# Fitting a nanobody to the primase subunit PriL

The starting design is a nanobody with no clear seat on its target: modelling cannot place it reliably. That target is PriL, the large subunit of DNA primase from Thermoplasma acidophilum.

Target sequence: MILPDRKQILDRELIRRIADTTISGSGHSDGLSEYASIRKAAFAFVESAVLGDQAYSPIENAELAFIVWILAALDENIITARTIIKARDTVEKQLRLVEHYEDLEEFGSRLGIEISVFGEQIGKDHLYRIGVADFATYASRVTGSKYRLSNQIVREGYVYVDEDVMAKVLREAFVSFMFDTLDQIRKEDAIETIKSVLDDLEKIRESYRKAHNVRMIAGKGDASMFPPCMKEIIKNLESGVNVSHMGRLALASFLHKAGYSEDEIVPYFRNAPDFDENITRYQIKHISGEISGTEYTPPKCETMRSNHLCYMDDDPLCHREWMKHPLTYYEVKRRNRKIR

Starting nanobody: QLQLQESGPGLVKPSETLSLTCTVSGGSISEGGYYWGWIRQPPGKGLEWIGHIYYSGRTYYNPSLKNRVTISVDTSKNQFSLKLSSVTAADTAVYYCARETYLGSFDYRGQGTLVTVSS

Predicted complex (target, then binder):
């Protein structure tokens, strides 16, 4: 299990030793062979995140430490985000598999979170207790009504939660830990420290470029006619900014209804930090009704607004009283162009 | 509740530097896991991401604007700022400051401020 250790991650001499290790040809296991294995696993983890591989990839503290220095040396926002999301998901899975609750308390303590395993006093499923301030900070980052403070059992400054809520809170705290720790490493220092493996860094950049080389917006209905909400989602995806599940559903269903094929829709998502082509294609098939039998429509404007996806601002068409749906916007724009 | 407010001149002359400040209240910009960003909307166009900053000072910029943009942060004042150099009429827009989650969503945004580039 990963037990976060900022001191170990920031140990520049340990990182240099891992980077500089040569592979033994003898097959004998020693500290040098272990460091080569750690380095190989760290690079494999980053590459799998870049390629959108969702397979569970167990890593230990030493691999995590080297991954952070790889990310610092690369200094690529999209690669960083994808790798940290993959690490977050790895940690969440490990947290759900922990057999000893002392390890959960140690994990929380290393992240500065007051969490304890608590005997059954409030239903059998609520074995965990988190300080209200920590819950409020990190649960706010998790989508869903289950994770809102108003839906929790709160007593005497503590929130009483089940395993699912506990794991989600701790994983979000782990994300903050990763960004804060990464931020303490200057790019120049990272490059110098792992300079013996800079060729392997360039292989990561190459893999990213090949997999995501094209920010292809295949405009069949002319993307200039898209509503501002869809244009903003597209711009965020192109910039490597992560887009919420609702935003991705909205865009995919909009493009499908606008007449875009699966092959034309997939490129819109390739720059997303957590992109997985197989999952994306499955989700598009589900939205189209190919798998589910139920074709999805994009959310209406009211739902887009409530999910913070509406960017109507001063757009004259968006402000018309009858304009209530992104597809209506698109149809009006298309009809007006064809008439001219 | 977290609130963001843009401030700065509404009129900037061509070739000069546009300068805006965002003041954050009801929360701290030193909270890990968030980026503090600037977005704009030119007349008749969609929102354009300008860039963002982590509270430590690490910045990320839209490649199309990278050479003209500087984003900075002052954690002691709970503020962050935008400077856009060598402006032209094309930089006339409503400018928004925003909090960006690590997943790329904007969960809080200011009301926006119109900046006009004109002689």
């Amino acid at each position: 299990m990963i037990l976060p250790d900022r001191k170990q991650i920031l140990d520049r001499e340990l990182i240099r030793r891992i980077a500089d290790t040569t592979i033994s040809g003898s097959g004998h296991s020693d500290g040098l062979s272990e460091y080569a294995s750690i380095r190989k696993a760290a690079f494999a983890f980053v590459e799998s995140a870049v390629l959108g591989d969702q397979a569970y990839s167990p890593i230990e503290n030493a691999e995590l430490a080297f991954i952070v220095w790889i990310l610092a040396a690369l200094d690529e926002n999209i690669i960083t985000a994808r790798t940290i999301i993959k690490a977050r998901d790895t940690v969440e899975k490990q947290l759900r598999l922990v057999e000893h609750y002392e390890d959960l308390e140690e994990f929380g303590s290393r992240l500065g979170i007051e969490i304890s395993v608590f005997g059954e006093q409030i239903g059998k499923d609520h074995l965990y207790r988190i300080g209200v301030a920590d819950f409020a900070t990190y649960a706010s980052r998790v989508t869903g009504s289950k994770y809102r403070l108003s839906n929790q059992i709160v007593r005497e400054g503590y929130v009483y939660v089940d395993e699912d809520v506990m794991a989600k809170v701790l994983r979000e705290a782990f994300v903050s830990f990763m960004f804060d720790t990464l931020d303490q490493i200057r790019k120049e220092d990272a490059i110098e420290t792992i300079k013996s493996v800079l060729d392997d860094l360039e292989k990561i950049r190459e893999s990213y470029r090949k997999a995501h080389n094209v920010r292809m917006i295949a405009g069949k209905g002319d993307a200039s006619m898209f509503p501002p909400c869809m244009k903003e989602i597209i711009k965020n995806l192109e910039s490597g900014v992560n887009v919420s599940h609702m935003g991705r559903l909205a865009l995919a269903s909009f493009l499908h209804k606008a007449g875009y094929s699966e092959d034309e829709i997939v490129p819109y998502f390739r720059n997303a930090p957590d992109f997985d082509e197989n999952i994306t294609r499955y989700q598009i098939k589900h939205i189209s009704g190919e798998i589910s039998g139920t074709e999805y429509t994009p959310p209406k404007c009211e739902t887009m607004r409530s999910n913070h996806l509406c960017y109507m601002d001063d757009d004259p068409l968006c402000h018309r009283e009858w304009m209530k749906h992104p597809l209506t916007y698109y149809e009006v724009k298309r009809r007006n162009r064809k008439i001219r | 509740q977290l609130q963001l407010q843009e401030s700065g001149p509404g009129l900037v002359k061509p070739s000069e530097t546009l300068s805006l400040t965002c003041t954050v209240s009801g929360g701290s910009i030193s909270e890990g896991g968030y980026y503090w960003g600037w977005i704009r909307q030119p007349p008749g166009k969609g929102l354009e991401w300008i860039g963002h900053i982590y509270y430590s000072g690490r910045t990320y910029y839209n490649p199309s604007l990278k050479n003209r943009v500087t984003i900075s942060v002052d954690t002691s004042k709970n503020q962050f700022s935008l400077k856009l150099s060598s402006v032209t009429a094309a930089d006339t827009a409503v400018y928004y400051c925003a909090r960006e989650t690590y997943l790329g969503s904007f969960d809080y945004r200011g009301q926006g401020t119109l900046v006009t580039v004109s002689s």

None of these nanobodies has been made or tested, so every structure and binding effect is a prediction. Residues are numbered sequentially along each chain, without an antibody numbering scheme. Each trial mutates the parent, the best nanobody so far, in its binding loops (CDR1 to CDR3) or their supporting framework.

## 1. E31S, R58W and K66E

Problem: What happens with E31S in CDR1, R58W in CDR2 and K66E in the framework?

Solution: Predicted binding is as poor as before, and the parent stays. Removing two charges and reversing another still leaves the nanobody without a reliable placement, so there are no contacts to compare.

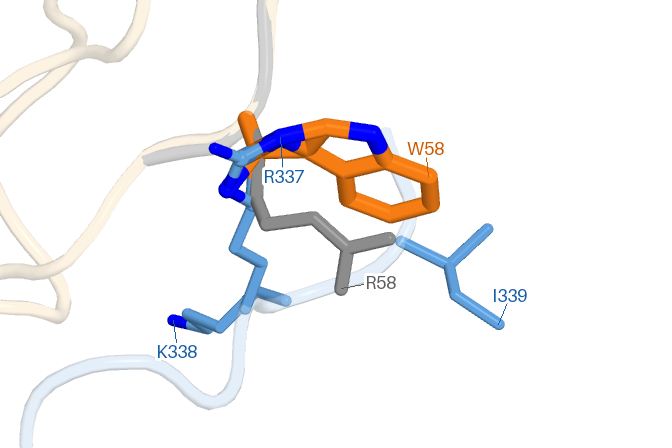
R58W near target Arg337, Lys338 and Ile339, with the parent overlaid on the new pose, the old side chain gray, the new one orange and target residues blue. The close-ups each come from a single predicted structure, whose polar contacts are dashed; the description keeps to bonds found in a majority of the models.

## 2. E31S, K66E and Y102W

Problem: How do E31S and K66E fare alongside Y102W, which enlarges an aromatic side chain in CDR3?

Solution: They are expected to make no difference, and the parent is kept. With either tyrosine or tryptophan here, the nanobody's position remains uncertain.

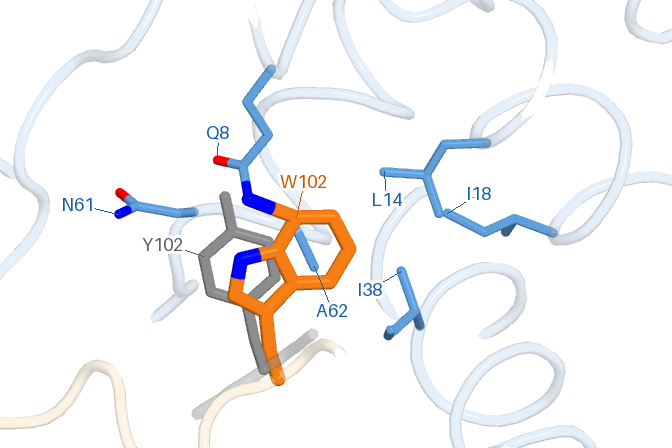
Y102W near target Leu14, Ile18 and Ile38, with the parent overlaid.

## 3. E31S, N62K and K66E

Problem: What if E31S and K66E are joined by the framework mutation N62K?

Solution: The combination is predicted to boost binding greatly, and it becomes the parent. The nanobody now takes a definite position, yet none of the mutated residues touches PriL consistently, so direct contacts do not explain the gain. N62K sets this trial apart from the earlier ones, which suggests it matters here, although it is not tried alone.

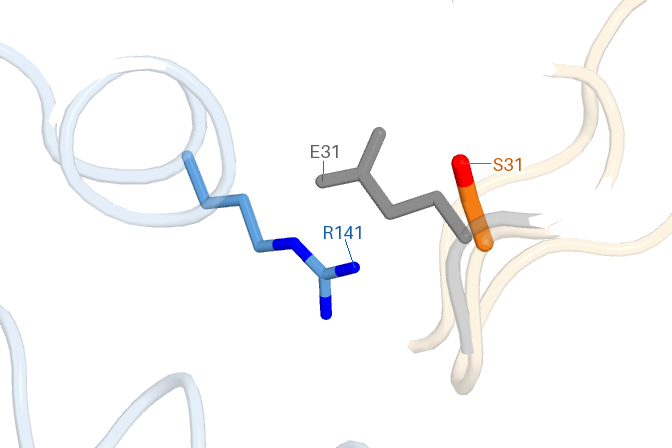
E31S near target Arg141, with the earlier nanobody overlaid.

## 4. H52Y and K62N

Problem: What comes of pairing H52Y in CDR2 with the reversal K62N?

Solution: Predicted binding is far weaker, and the parent stays. Neither His52 nor Lys62 of the nanobody has a lasting contact with PriL, but the variant can no longer be placed reliably. The effect may be indirect, and either mutation could be responsible.

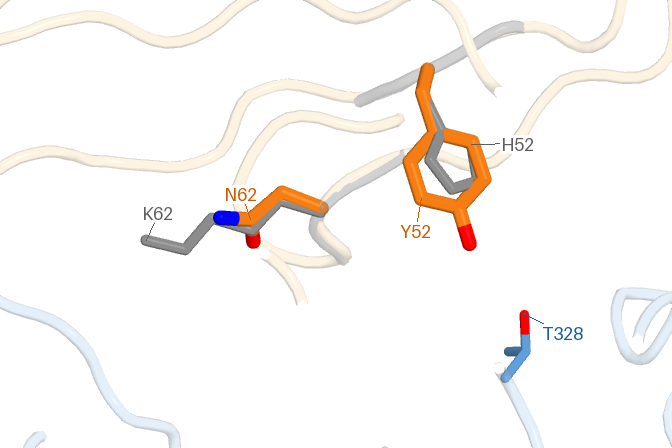
H52Y and K62N with target Thr328 and the parent overlaid.

## 5. K62N and T101I

Problem: How does K62N do with T101I, which makes CDR3 more hydrophobic?

Solution: The pair is predicted to destabilize the complex severely and is dropped. Again, replacing residues that have no consistent hold on PriL leaves the placement uncertain. Suspicion falls on the shared K62N, at least in this parent, though the contacts offer no reason.

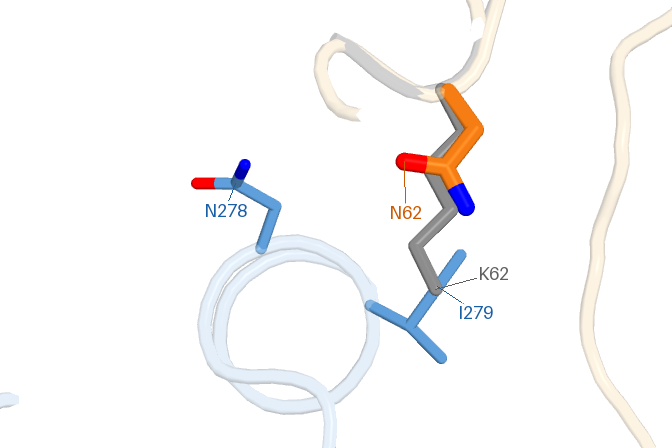
K62N near target Asn278 and Ile279, with the parent overlaid.

## 6. Y55H, Y60R and S105Y

Problem: What do Y55H and Y60R in CDR2 do together with S105Y in CDR3?

Solution: Predicted binding is about the same, so the parent stays. The nanobody's His55 keeps the tyrosine's hydrogen bond to target Asp180 but loses its packing. Where Tyr60 only grazes target Asp75, the positively charged Arg60 forms a salt bridge, and it also hydrogen-bonds to target Asn77. Unlike the uninvolved Ser105, Tyr105 lies along the target's Asn271 to Phe275 and hydrogen-bonds to the backbone of target Arg270 and Phe275.

The nanobody also shifts, bringing its Leu47 against target Ser239 and Val241 while its Arg58 loses a hydrogen bond to target Asp183. New contacts need not add up to a net gain.

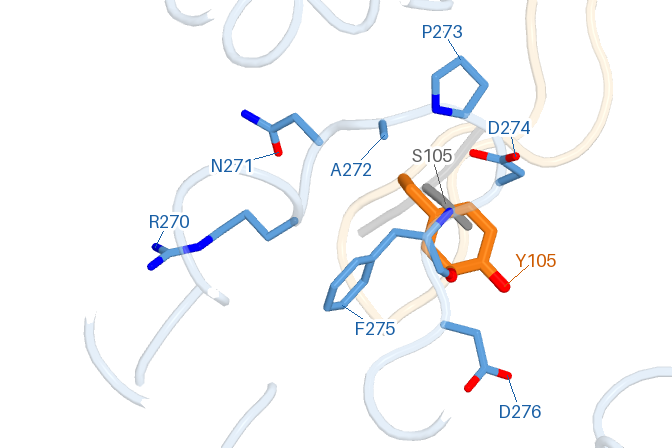
S105Y beside target residues Arg270 through Asp276, with the parent overlaid.

## 7. Y55R, K62N and S105Y

Problem: What if S105Y comes instead with Y55R and K62N?

Solution: This set is computed to be highly unfavorable and is not kept. The parent's Tyr55 rests against and hydrogen-bonds to target Asp180, whereas the variant has no dependable interface. Every variant of this parent carrying K62N has lost its placement, though always with other mutations present.

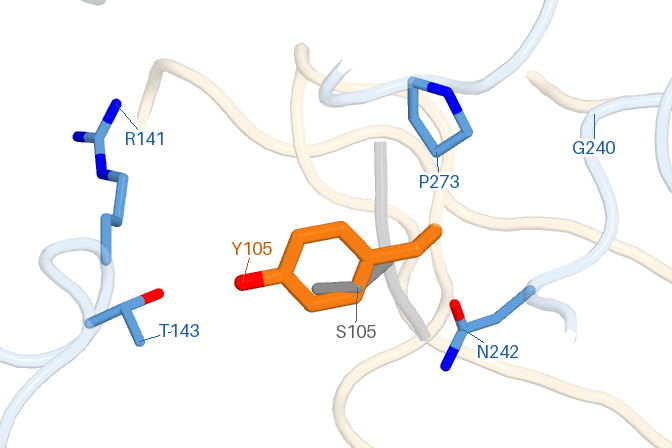
S105Y near target Arg141, Asn242 and Pro273, with the parent overlaid.

## 8. Y55H, Y60R, K62E, S105W and Y108H

Problem: How do Y55H and Y60R fare with the charge reversal K62E and the CDR3 mutations S105W and Y108H?

Solution: Together they are expected to help, and all pass into the new parent. Where Ser105 has no lasting contact, Trp105 nestles against target Arg248, Leu249, Ala252, Gln283 and Ile287. Its broad ring plausibly suits these hydrophobic side chains and the carbon stems of the polar ones. His55 keeps the hydrogen bond to target Asp180, and Arg60 again pairs with target Asp75. Nanobody positions 62 and 108 remain uninvolved.

The nanobody shifts, bringing its Ile39 and Leu47 onto target Ile279 and its Gln41 into a hydrogen bond with target Asn278. In exchange, its Tyr102 loses hydrogen bonds to target Arg88 and Glu172, and its Leu103 leaves target Ile85. Trp105 is an appealing explanation, but no mutation is isolated.

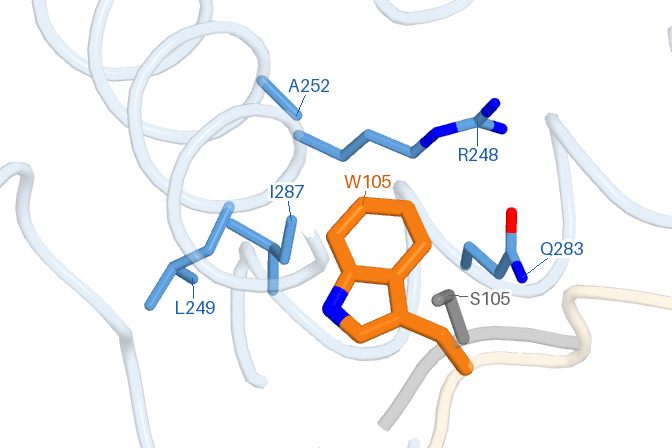
S105W among target Arg248, Leu249, Ala252, Gln283 and Ile287, with the earlier nanobody overlaid.

## 9. Y54K, Y102M, W105L and D107Y

Problem: What follows from Y54K in CDR2 plus Y102M, W105L and D107Y in CDR3?

Solution: They are predicted to diminish binding sharply, and the parent stays. In the parent, Tyr54 lies against target Phe179, Asp180 and Asp183, Tyr102 against target Ala81 and Phe179, Trp105 around target Leu249, and Asp107 against target His245. The variant has no trustworthy placement. Removing several well-packed aromatic rings is a likely cause, though the individual costs are unknown.

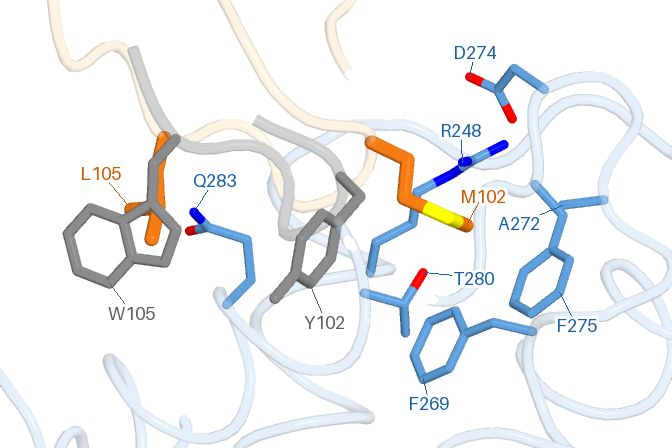
Y102M and W105L near target Arg248, Phe269, Phe275 and Gln283, with the parent overlaid.

## 10. S31Q, R60N and D107S

Problem: What is the effect of S31Q, R60N and D107S, one in each CDR?

Solution: They are expected to hurt badly and are dropped. Gln31 reaches further than serine, turning a glancing touch on target Thr137 into packing and a hydrogen bond to its backbone. But the shorter, neutral Asn60 loses the salt bridge to target Asp75, and Ser107 leaves target His245 to merely brush Tyr282 and Gln283.

The nanobody's framework also moves from target Asn278 and Ile279 toward Glu295 and Tyr296. The losses apparently outweigh the gains.

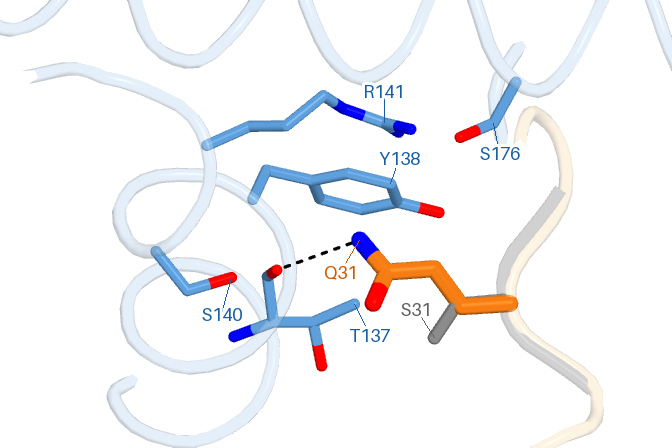
S31Q near target Thr137, Arg141 and Ser176, with the parent overlaid.

## 11. E62N, L103M, F106Y and H108K

Problem: How does the framework mutation E62N fare with L103M, F106Y and H108K in CDR3?

Solution: Predicted binding is stronger, and this variant becomes the parent. Met103 keeps leucine's contacts with target Ala81, His245 and Leu249 and adds target Ile78 and Met246, though a backbone hydrogen bond to target Tyr296 goes. A longer, more flexible side chain may fit this largely hydrophobic patch better. Tyr106 keeps phenylalanine's contacts and adds packing against target Gln283. The credit cannot be divided among the mutations.

Nanobody positions 62 and 108 still have no steady partner. Asn62 returns without unsettling the complex, so any earlier cost seems to depend on the surrounding sequence.

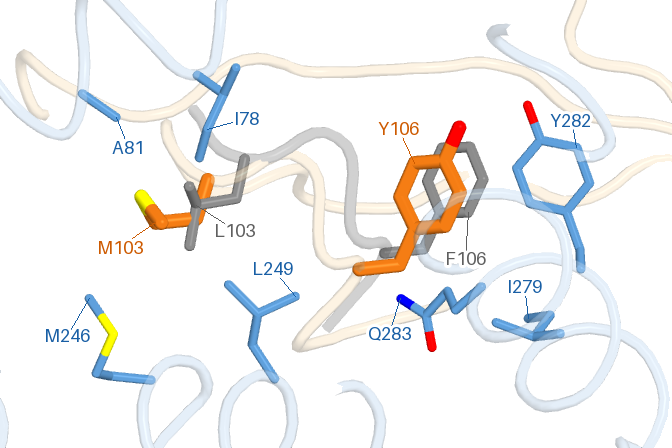
L103M and F106Y among target Ile78, Ala81, Met246, Leu249, Ile279, Tyr282 and Gln283.

## 12. Y106H

Problem: What does Y106H in CDR3 do on its own?

Solution: It is predicted to destabilize the complex, so Tyr106 stays. Histidine keeps the backbone hydrogen bond to target Gln283 and still rests on Tyr282, but loses packing against target Ile279 and Gln283. The smaller, more polar ring probably covers this helix less well.

Elsewhere in the nanobody, Met103 leaves target His245, Trp105 leaves target Leu249, and Arg109 loses its salt bridge to target Asp276. New contacts from nanobody Ser31, Arg60 and Tyr96 evidently do not compensate.

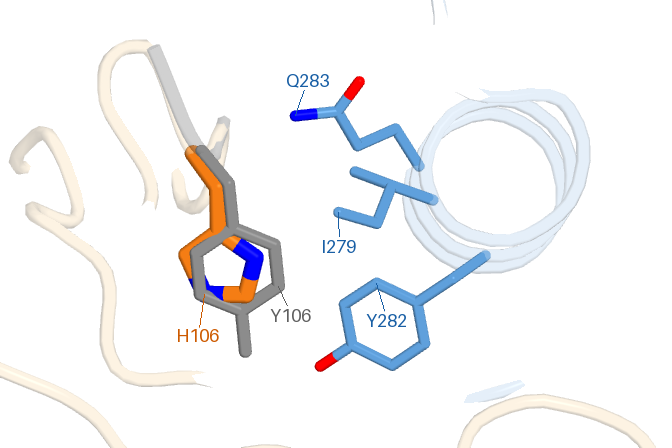
Y106H beside target Ile279, Tyr282 and Gln283.

## 13. G32Y, R58N and M103Q

Problem: What happens with G32Y in CDR1, R58N in CDR2 and M103Q in CDR3?

Solution: The combination is computed to be very unfavorable, and the parent stands. The variant cannot be placed reliably, so only the old contacts offer clues. Gly32 hydrogen-bonds through its backbone to target Arg141 and Ser176, where a bulky tyrosine may not fit. Arg58, despite the like charge of target Arg186 nearby, reaches the backbone of target Asp183 and Ile185, perhaps too far for asparagine. Gln103 would put a polar amide into methionine's hydrophobic patch. Any of these could contribute.

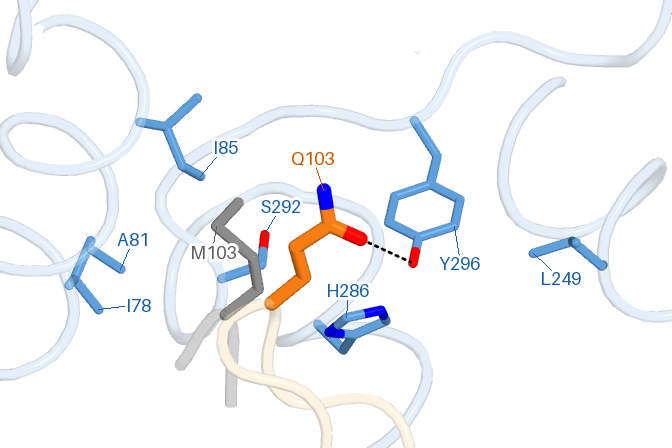
M103Q near target Ile78, Ala81, Ile85 and Leu249, with the parent overlaid.

## 14. T101S, Y106F and K108S

Problem: What comes of trimming CDR3 side chains with T101S, Y106F and K108S?

Solution: Predicted binding is weaker, and the parent is kept. Ser101 still touches target His245, Phe106 retains tyrosine's contacts, and nanobody position 108 stays uninvolved. The visible loss lies elsewhere, between nanobody Trp105 and target Leu249. The loop may settle differently, but the contacts do not reveal which mutation is responsible.

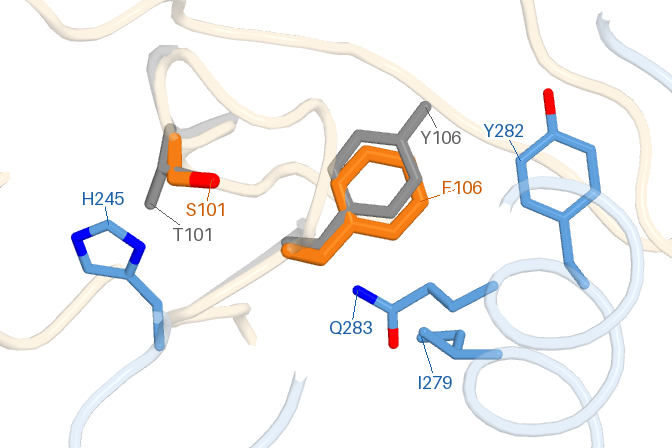
Y106F and T101S with target His245, Ile279, Tyr282 and Gln283.

## What PriL wants from a binder

The best design comes from trial 11, with a well-defined modelled interface and far stronger predicted binding than the start. It carries E31S, Y55H, Y60R, K66E, L103M, S105W, F106Y and Y108K.

Final nanobody: QLQLQESGPGLVKPSETLSLTCTVSGGSISSGGYYWGWIRQPPGKGLEWIGHIYHSGRTRYNPSLENRVTISVDTSKNQFSLKLSSVTAADTAVYYCARETYMGWYDKRGQGTLVTVSS

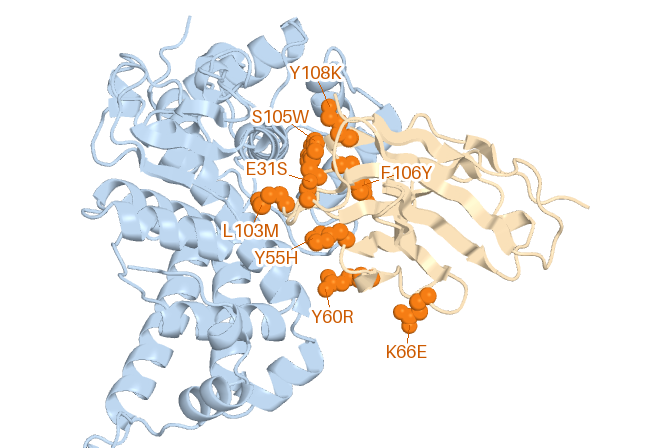
The whole final complex, with PriL pale blue, the nanobody pale orange and side chains that differ from the start as orange spheres.

The predictions favor large aromatic or hydrophobic CDR3 side chains against PriL's helices: Tyr102 by target Ala81 and Phe179, Met103 by target Ile78 and Met246, Trp105 by target Leu249 and Ala252, and Tyr106 by target Ile279 and Tyr282. Framework residues Ile39 and Leu47 add further hydrophobic cover over target Ile279.

Around this core, they favor polar or positive partners for PriL's aspartates: Tyr54 and His55 for target Asp180, Ser56 and Arg58 for target Asp183, Arg60 for target Asp75, and Arg109 for target Asp276. In CDR1, the small Gly32 contributes through its backbone.

The clearest thing to avoid is histidine at nanobody position 106, the only mutation tried alone. Grouped mutations also argue, less directly, against stripping out the aromatic rings, shortening the CDR2 arginines, enlarging Gly32 or making Met103 polar.